# Nanobody variants against a putative pterin-4-alpha-carbinolamine dehydratase

The target was a putative pterin-4-alpha-carbinolamine dehydratase: MKLSEENCRPIEKGERPLSGSEVQELSREVPGWAQRNAAIEREFSFKDFSEAMEFVNTVAGLAASEDHHPDISIMYNKVGLRLETHKIGGLSRNDFILAAKIDEMKAH

The starting nanobody, numbered sequentially along its chain, was: QLQLVESGGGLVQAGGSLRLSCTASGFAAAMGWFRQGPGKEREFVASILPATGSTYYADSVKGRFTISRDNAKNTLYLQMNSLKSEDTAVYYCAASRRLRLGPDDPPLYWGKGTRVTVSS

In silico complex, binder last:
Amino acid sequence: MKLSEENCRPIEKGERPLSGSEVQELSREVPGWAQRNAAIEREFSFKDFSEAMEFVNTVAGLAASEDHHPDISIMYNKVGLRLETHKIGGLSRNDFILAAKIDEMKAH
Amino acid sequence: QLQLVESGGGLVQAGGSLRLSCTASGFAAAMGWFRQGPGKEREFVASILPATGSTYYADSVKGRFTISRDNAKNTLYLQMNSLKSEDTAVYYCAASRRLRLGPDDPPLYWGKGTRVTVSS
């Protein structure tokens, strides 16, 4: 099953973050996302501000539906997304599920 | 798998109105309606981006049809007014995980369709 077809699940406090090898495996499925400390990040570029905001608002809708939210940075036609699972101080499968769904939004 | 279930089709006199509904089982970045008339290929009718409310219409239905969404019920609507015999078709709810849905941007998911017949 593709990551983008899974759904995020509630994460309990005290669960361990994904191991380095688990992160490495899952990162292969979202190759545009880079690991930075306890997070994964990706920058998306758009034709103009209007298209960037359309993307941001759609990401917000997805995040609400999955109850898992990225940090979002907006610089004109560029949108930076950062995913981590604050409750466990690291990465969870949810971070990669959401990254995969976000990647599909721009795919053509 | 995203599932789409349409309802509200039926027989209506020309000049009349009908409202179609479509309930979606999950998230879609874009949703819309396509239709297939007798002996014709399936054609785009209208689309909406649920997150922004932005709407797009085929020229043949502008001013007569209104697409809308109830986000709380995850339900898509098509209000069809001033119906013409040319509007007779099977209407399909459609959805995509991509930000675009239209004549040049085909959907990934289809409903089973609901029949609309406009009598003259």

All structures and binding effects here were predicted by computation, and none was measured.

1. The first step combined Leu49→Arg and Ala51→Leu in the binder's CDR2 with Arg98→Thr in CDR3. Leu49 had rested on target Glu54, Ala51 on target Asn57 and Thr58, and Arg98 had hydrogen-bonded to the backbone of target Ala107. Predicted binding deteriorated. No reliable pose emerged, so the three effects could not be disentangled, and the starting design remained the parent.

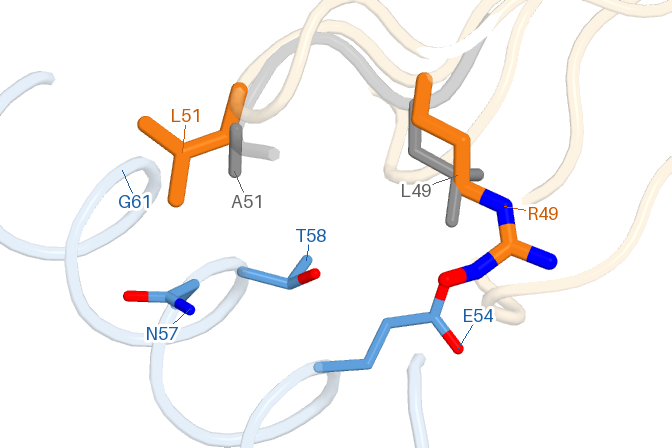
Ala51→Leu and Leu49→Arg near target Glu54, Asn57 and Thr58, with old side chains gray, new ones orange and target residues blue. Each close-up shows one of several predicted models, with close polar atoms joined by dashes; the text counts only contacts that most of the models share.

2. The binder was changed by Asp105→Glu, at a CDR3 position with no persistent target contact. No net effect on modelled binding followed. Glutamate also made no lasting contact, which probably explains the indifference, and it was not kept.

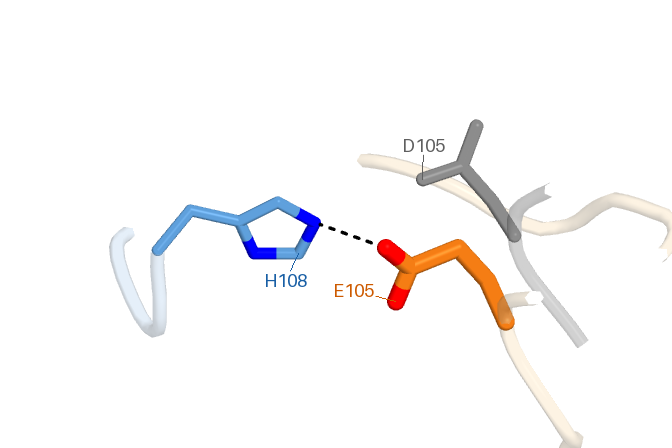
Asp105→Glu, shown with target His108.

3. Phe27→His in CDR1 was paired with Arg98→Val. Phe27 had lain against target Gly61, Leu62 and Met105, and Arg98 against target Ala107. Predicted affinity fell sharply relative to the parent, and the complex could not be modelled with confidence. Polar histidine may suit that hydrophobic patch poorly, although the arginine was lost too.

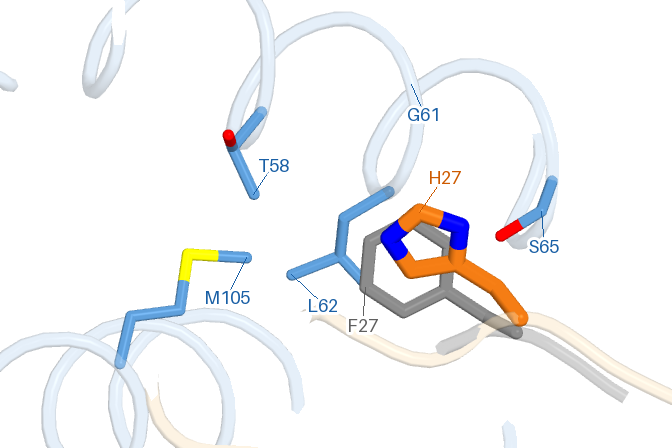
Phe27→His beside target Gly61, Leu62 and Met105.

4. Arg98→Leu alone replaced the side chain that touched target Ala107 and bonded to its backbone. Binding was predicted to deteriorate, with no dependable pose. Arg98 therefore mattered in itself, perhaps because a long, positive side chain suits the target's C-terminal tail better than a shorter, hydrophobic one.

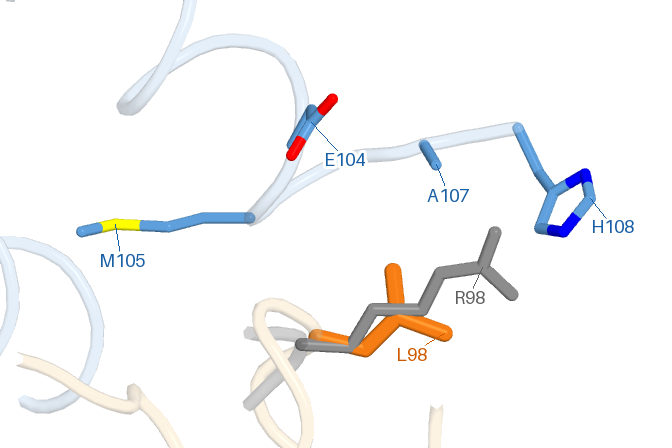
Arg98→Leu near target Glu104, Met105, Ala107 and His108.

5. Ala29→Thr, Arg98→Phe and Arg100→Tyr came together. Ala29 had only grazed target Thr58, and Arg100 target Glu51, while Arg98 held target Ala107. Introducing them lowered computed affinity and left the binder's placement uncertain. Losing Arg98 could have been enough, so the result said little about the other two positions.

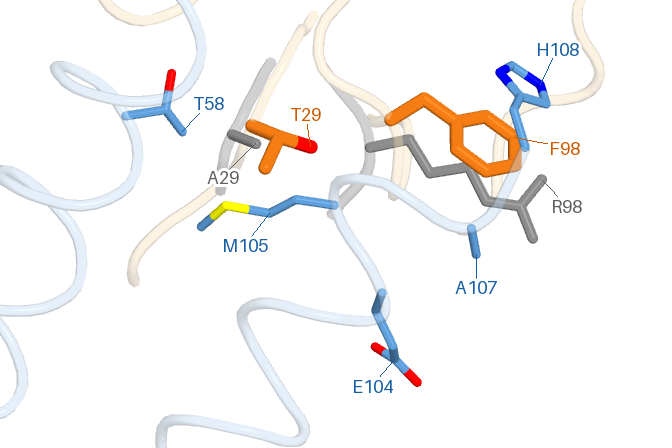
Arg98→Phe and Ala29→Thr, with target Thr58, Met105 and Ala107.

6. Arg97→Phe and Arg98→Tyr put aromatic rings where the binder had made a salt bridge to target Glu104 and a hydrogen bond to target Ala107. The takeaway was weaker predicted binding. There was no trustworthy pose to inspect, but neither ring carries the positive charge that this end of the target appeared to prefer.

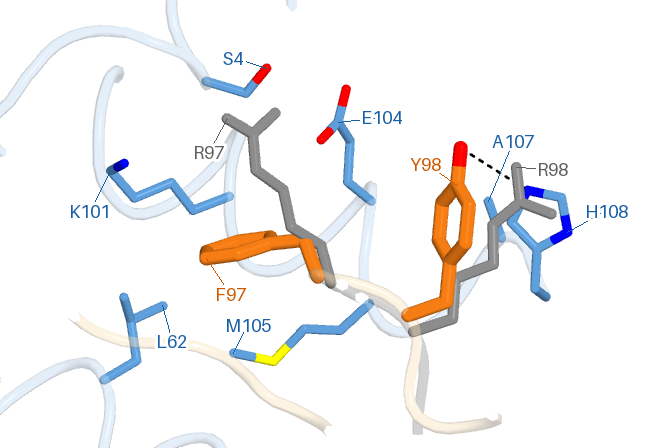
Arg97→Phe and Arg98→Tyr near target Glu104, Met105 and Ala107.

7. The binder was changed by Arg100→Pro, at a CDR3 residue that had only brushed target Glu51. Modelled binding was impaired, and no convincing complex formed. So light a contact hardly explains the loss. Proline restricts the backbone and may have distorted the adjoining stretch, where binder Leu99 sat against target Phe55 and Thr58.

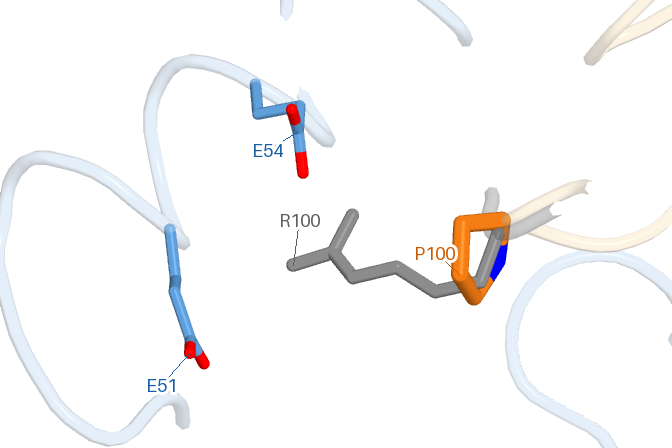
Arg100→Pro, with target Glu51 and Glu54.

8. Phe27→Gln, Arg98→Asn and Arg100→Lys altered the ring covering target Gly61, Leu62 and Met105, the hydrogen-bond donor to target Ala107, and the glancing contact with target Glu51. Predicted affinity fell far below the parent's, without a reliable pose. Both variants that made position 27 polar fared worse than Arg98→Leu alone, suggesting a substantial role for Phe27, though neither isolated it.

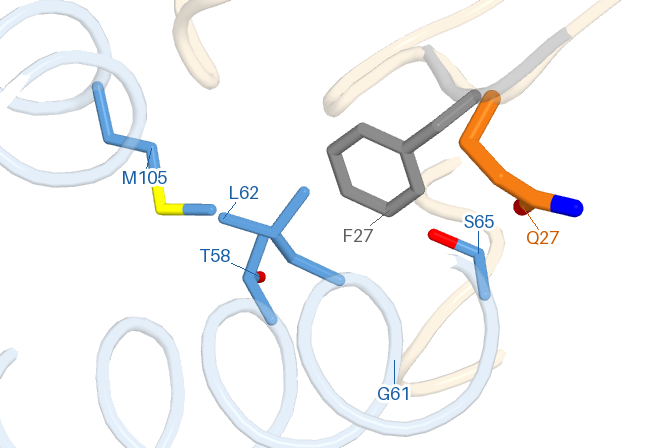
Phe27→Gln, with the variant laid onto the parent's pose, beside target Gly61, Leu62 and Met105.

9. Ala51→Gly removed the methyl group that touched Asn57 and Thr58 on a target helix. Binding was predicted to improve, and this variant became the parent. The Gly51 backbone hydrogen-bonded to target Glu54 and Thr58, binder Pro50 settled against that threonine, and binder Thr52 bonded to the glutamate through both backbone and side chain. Binder Leu99 lost its backbone hydrogen bond with target Met105. Glycine's small size and flexibility probably let CDR2 fit the helix closely enough to outweigh that loss.

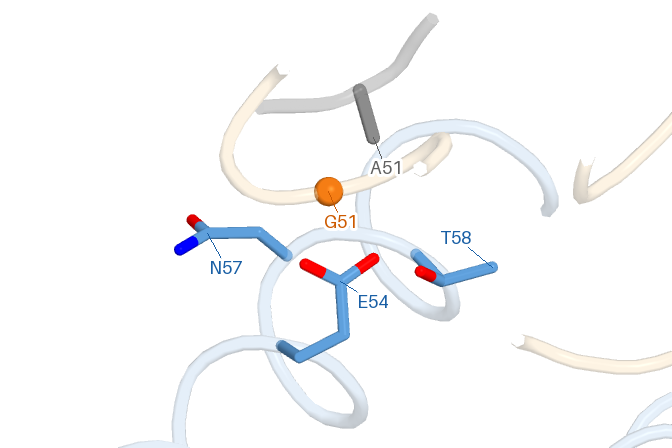
Ala51→Gly beside target Glu54, Asn57 and Thr58.

10. Arg98→Asn was combined with Arg100→Trp. In the new parent, Arg98 still bonded to target Ala107, and Arg100 formed a salt bridge with target Glu51. Introducing the pair lowered predicted affinity. Asn98 touched target Lys106, Trp100 lay along target Lys106, Ala107 and His108, and binder Leu99 gained contacts there, including a backbone hydrogen bond with Lys106. The added packing apparently did not repay the loss of the arginines' polar interactions.

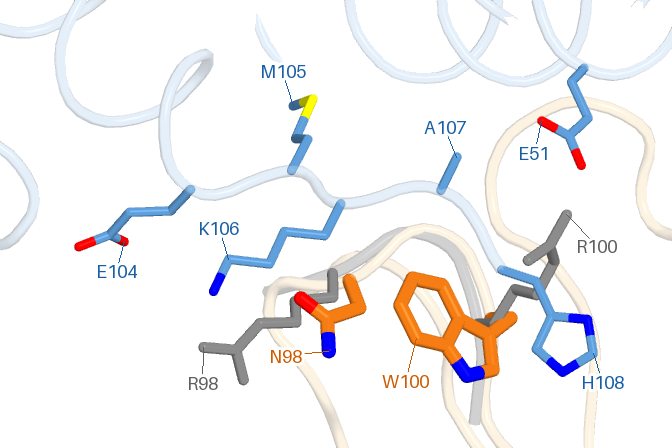
Arg98→Asn and Arg100→Trp, with target Glu51, Lys106, Ala107 and His108.

11. Ala29→Phe enlarged a CDR1 residue that had scarcely reached target Thr58. Computed binding deteriorated severely, and the binder found no well-defined placement. The ring probably had no room, since a residue that makes little contact can still occupy a tight space.

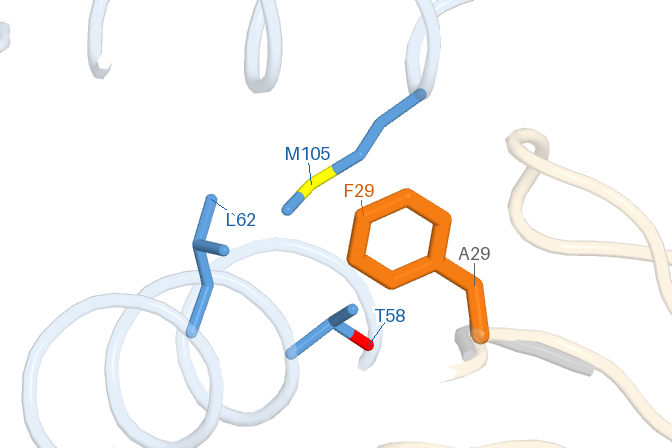
Ala29→Phe near target Thr58, Leu62 and Met105.

12. The binder was changed by Arg97→Lys and Arg98→Lys, at the residues engaging target Glu104 and Ala107. There was no net effect on predicted binding, and the parent was retained. Lys97 kept the salt bridge, while Lys98 touched Ala107 without the hydrogen bond. That bond thus seemed dispensable, with length and positive charge the likelier requirements.

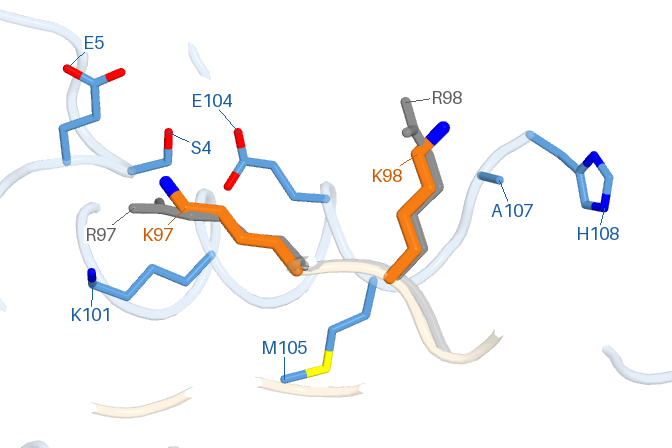
Arg97→Lys and Arg98→Lys near target Glu104 and Ala107.

13. Thr52→Ser in CDR2 came with Leu108→Asn in CDR3. Thr52 had both pressed against and hydrogen-bonded to target Glu54, whereas Leu108 had no stable target contact. Predicted affinity rose, and both substitutions were carried forward. Ser52 kept the backbone and side-chain hydrogen bonds without the packing, and Asn108 remained unengaged. Threonine's methyl group looked unnecessary, but the contacts neither explained the gain nor assigned it to either substitution.

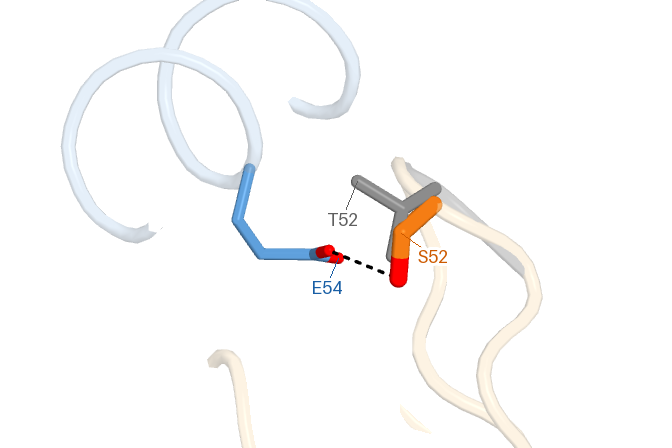
Thr52→Ser beside target Glu54.

14. Ala29→Gln, Pro50→Lys and Leu99→Tyr all involved residues around target Thr58. Ala29 had skimmed it, Pro50 had leaned on it, and Leu99 had contacted it along with target Phe55 and Met105. Binding was expected to deteriorate greatly, and no credible pose was obtained. Three larger, more polar side chains may have crowded the centre of the interface, though their separate costs were unknown.

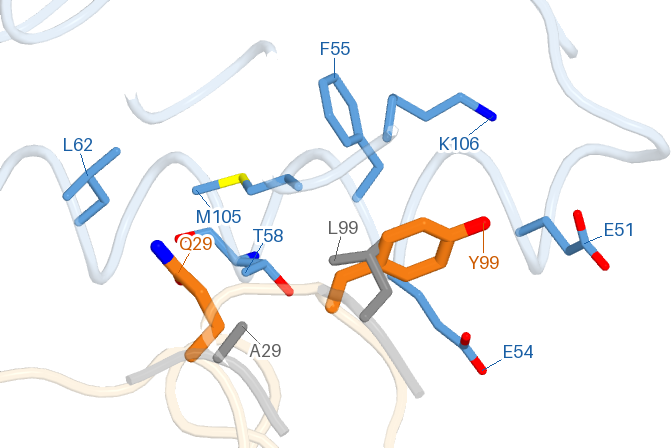
Leu99→Tyr and Ala29→Gln near target Phe55, Thr58 and Met105.

15. Ser54→Arg in CDR2 joined Asp104→Gly and Pro107→Arg in CDR3, all at binder positions without steady target contacts. Introducing them raised predicted affinity, and this became the parent. Only Arg107 reached the target, lightly, at Ala107 and His108. Binder Gly51 regained its apparently intermittent hydrogen bond to target Thr58, and binder Arg97 no longer sat close to the like charge of target Lys2. A more positive binder may suit this glutamate-rich site, but no single substitution could be credited.

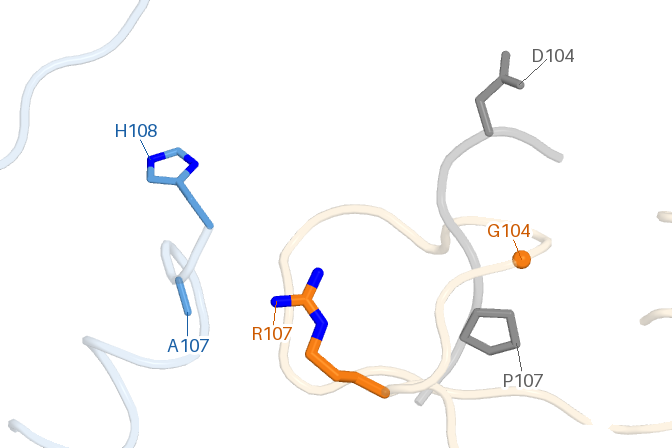
Pro107→Arg and Asp104→Gly, with the old binder laid onto the new pose, near target Ala107 and His108.

16. Gly51→Glu, Arg97→Lys and Arg107→Ser were made together. The Gly51 backbone had bonded to target Glu54 and Thr58, Arg97 had paired with target Glu104, and Arg107 had brushed the target's tail. Predicted binding deteriorated. Glu51 lay against target Asn57, Thr58 and Gly61, but the hydrogen bonds from binder positions 51 and 52 disappeared, as did the Pro50 contact. Target Glu54 instead touched binder Ser52 and formed a salt bridge with binder Arg54. Lys97 still touched target Glu104, though without a salt bridge and near the like charge of target Lys101. A side chain at position 51 probably displaced CDR2, consistent with step 9, although the other substitutions may have contributed.

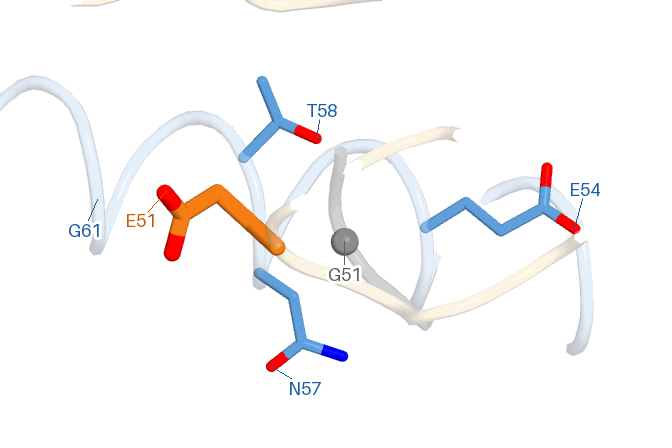
Gly51→Glu beside target Glu54, Asn57, Thr58 and Gly61.

The best design was that of step 15, carrying Ala51→Gly, Thr52→Ser, Ser54→Arg, Asp104→Gly, Pro107→Arg and Leu108→Asn. Its predicted binding was far better than the starting design's, with an interface modelled at moderate confidence.

Its sequence was: QLQLVESGGGLVQAGGSLRLSCTASGFAAAMGWFRQGPGKEREFVASILPGSGRTYYADSVKGRFTISRDNAKNTLYLQMNSLKSEDTAVYYCAASRRLRLGPGDPRNYWGKGTRVTVSS

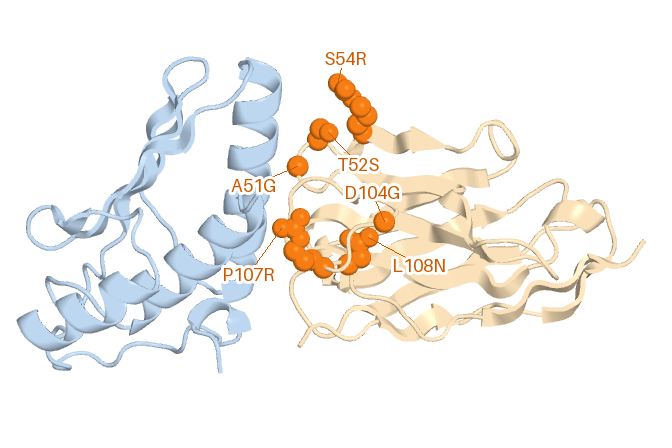
The final complex, with the target pale blue, the binder pale orange and side chains that differ from the start as orange spheres.

Against this target, the predictions favored a hydrophobic centre with polar contacts on either side. At the centre, binder Phe27 covered target Gly61, Leu62 and Met105, and binder Leu99 met target Phe55, Thr58 and Met105. On one side, they favored a compact CDR2 against target Glu54 and Thr58, with Leu49 and Pro50 for packing, glycine at 51 for backbone hydrogen bonds, and a small hydroxyl side chain at 52. On the other, they favored long, positive side chains at binder positions 97 and 98, facing target Glu104 and Ala107, where a lysine pair did about as well as the arginines. They disfavored bulk at binder position 29, a side chain at 51, uncharged residues at 98 and proline at 100. Polar replacements at 27 and larger residues at 50 and 99 also looked best avoided, though that evidence came only from combined substitutions.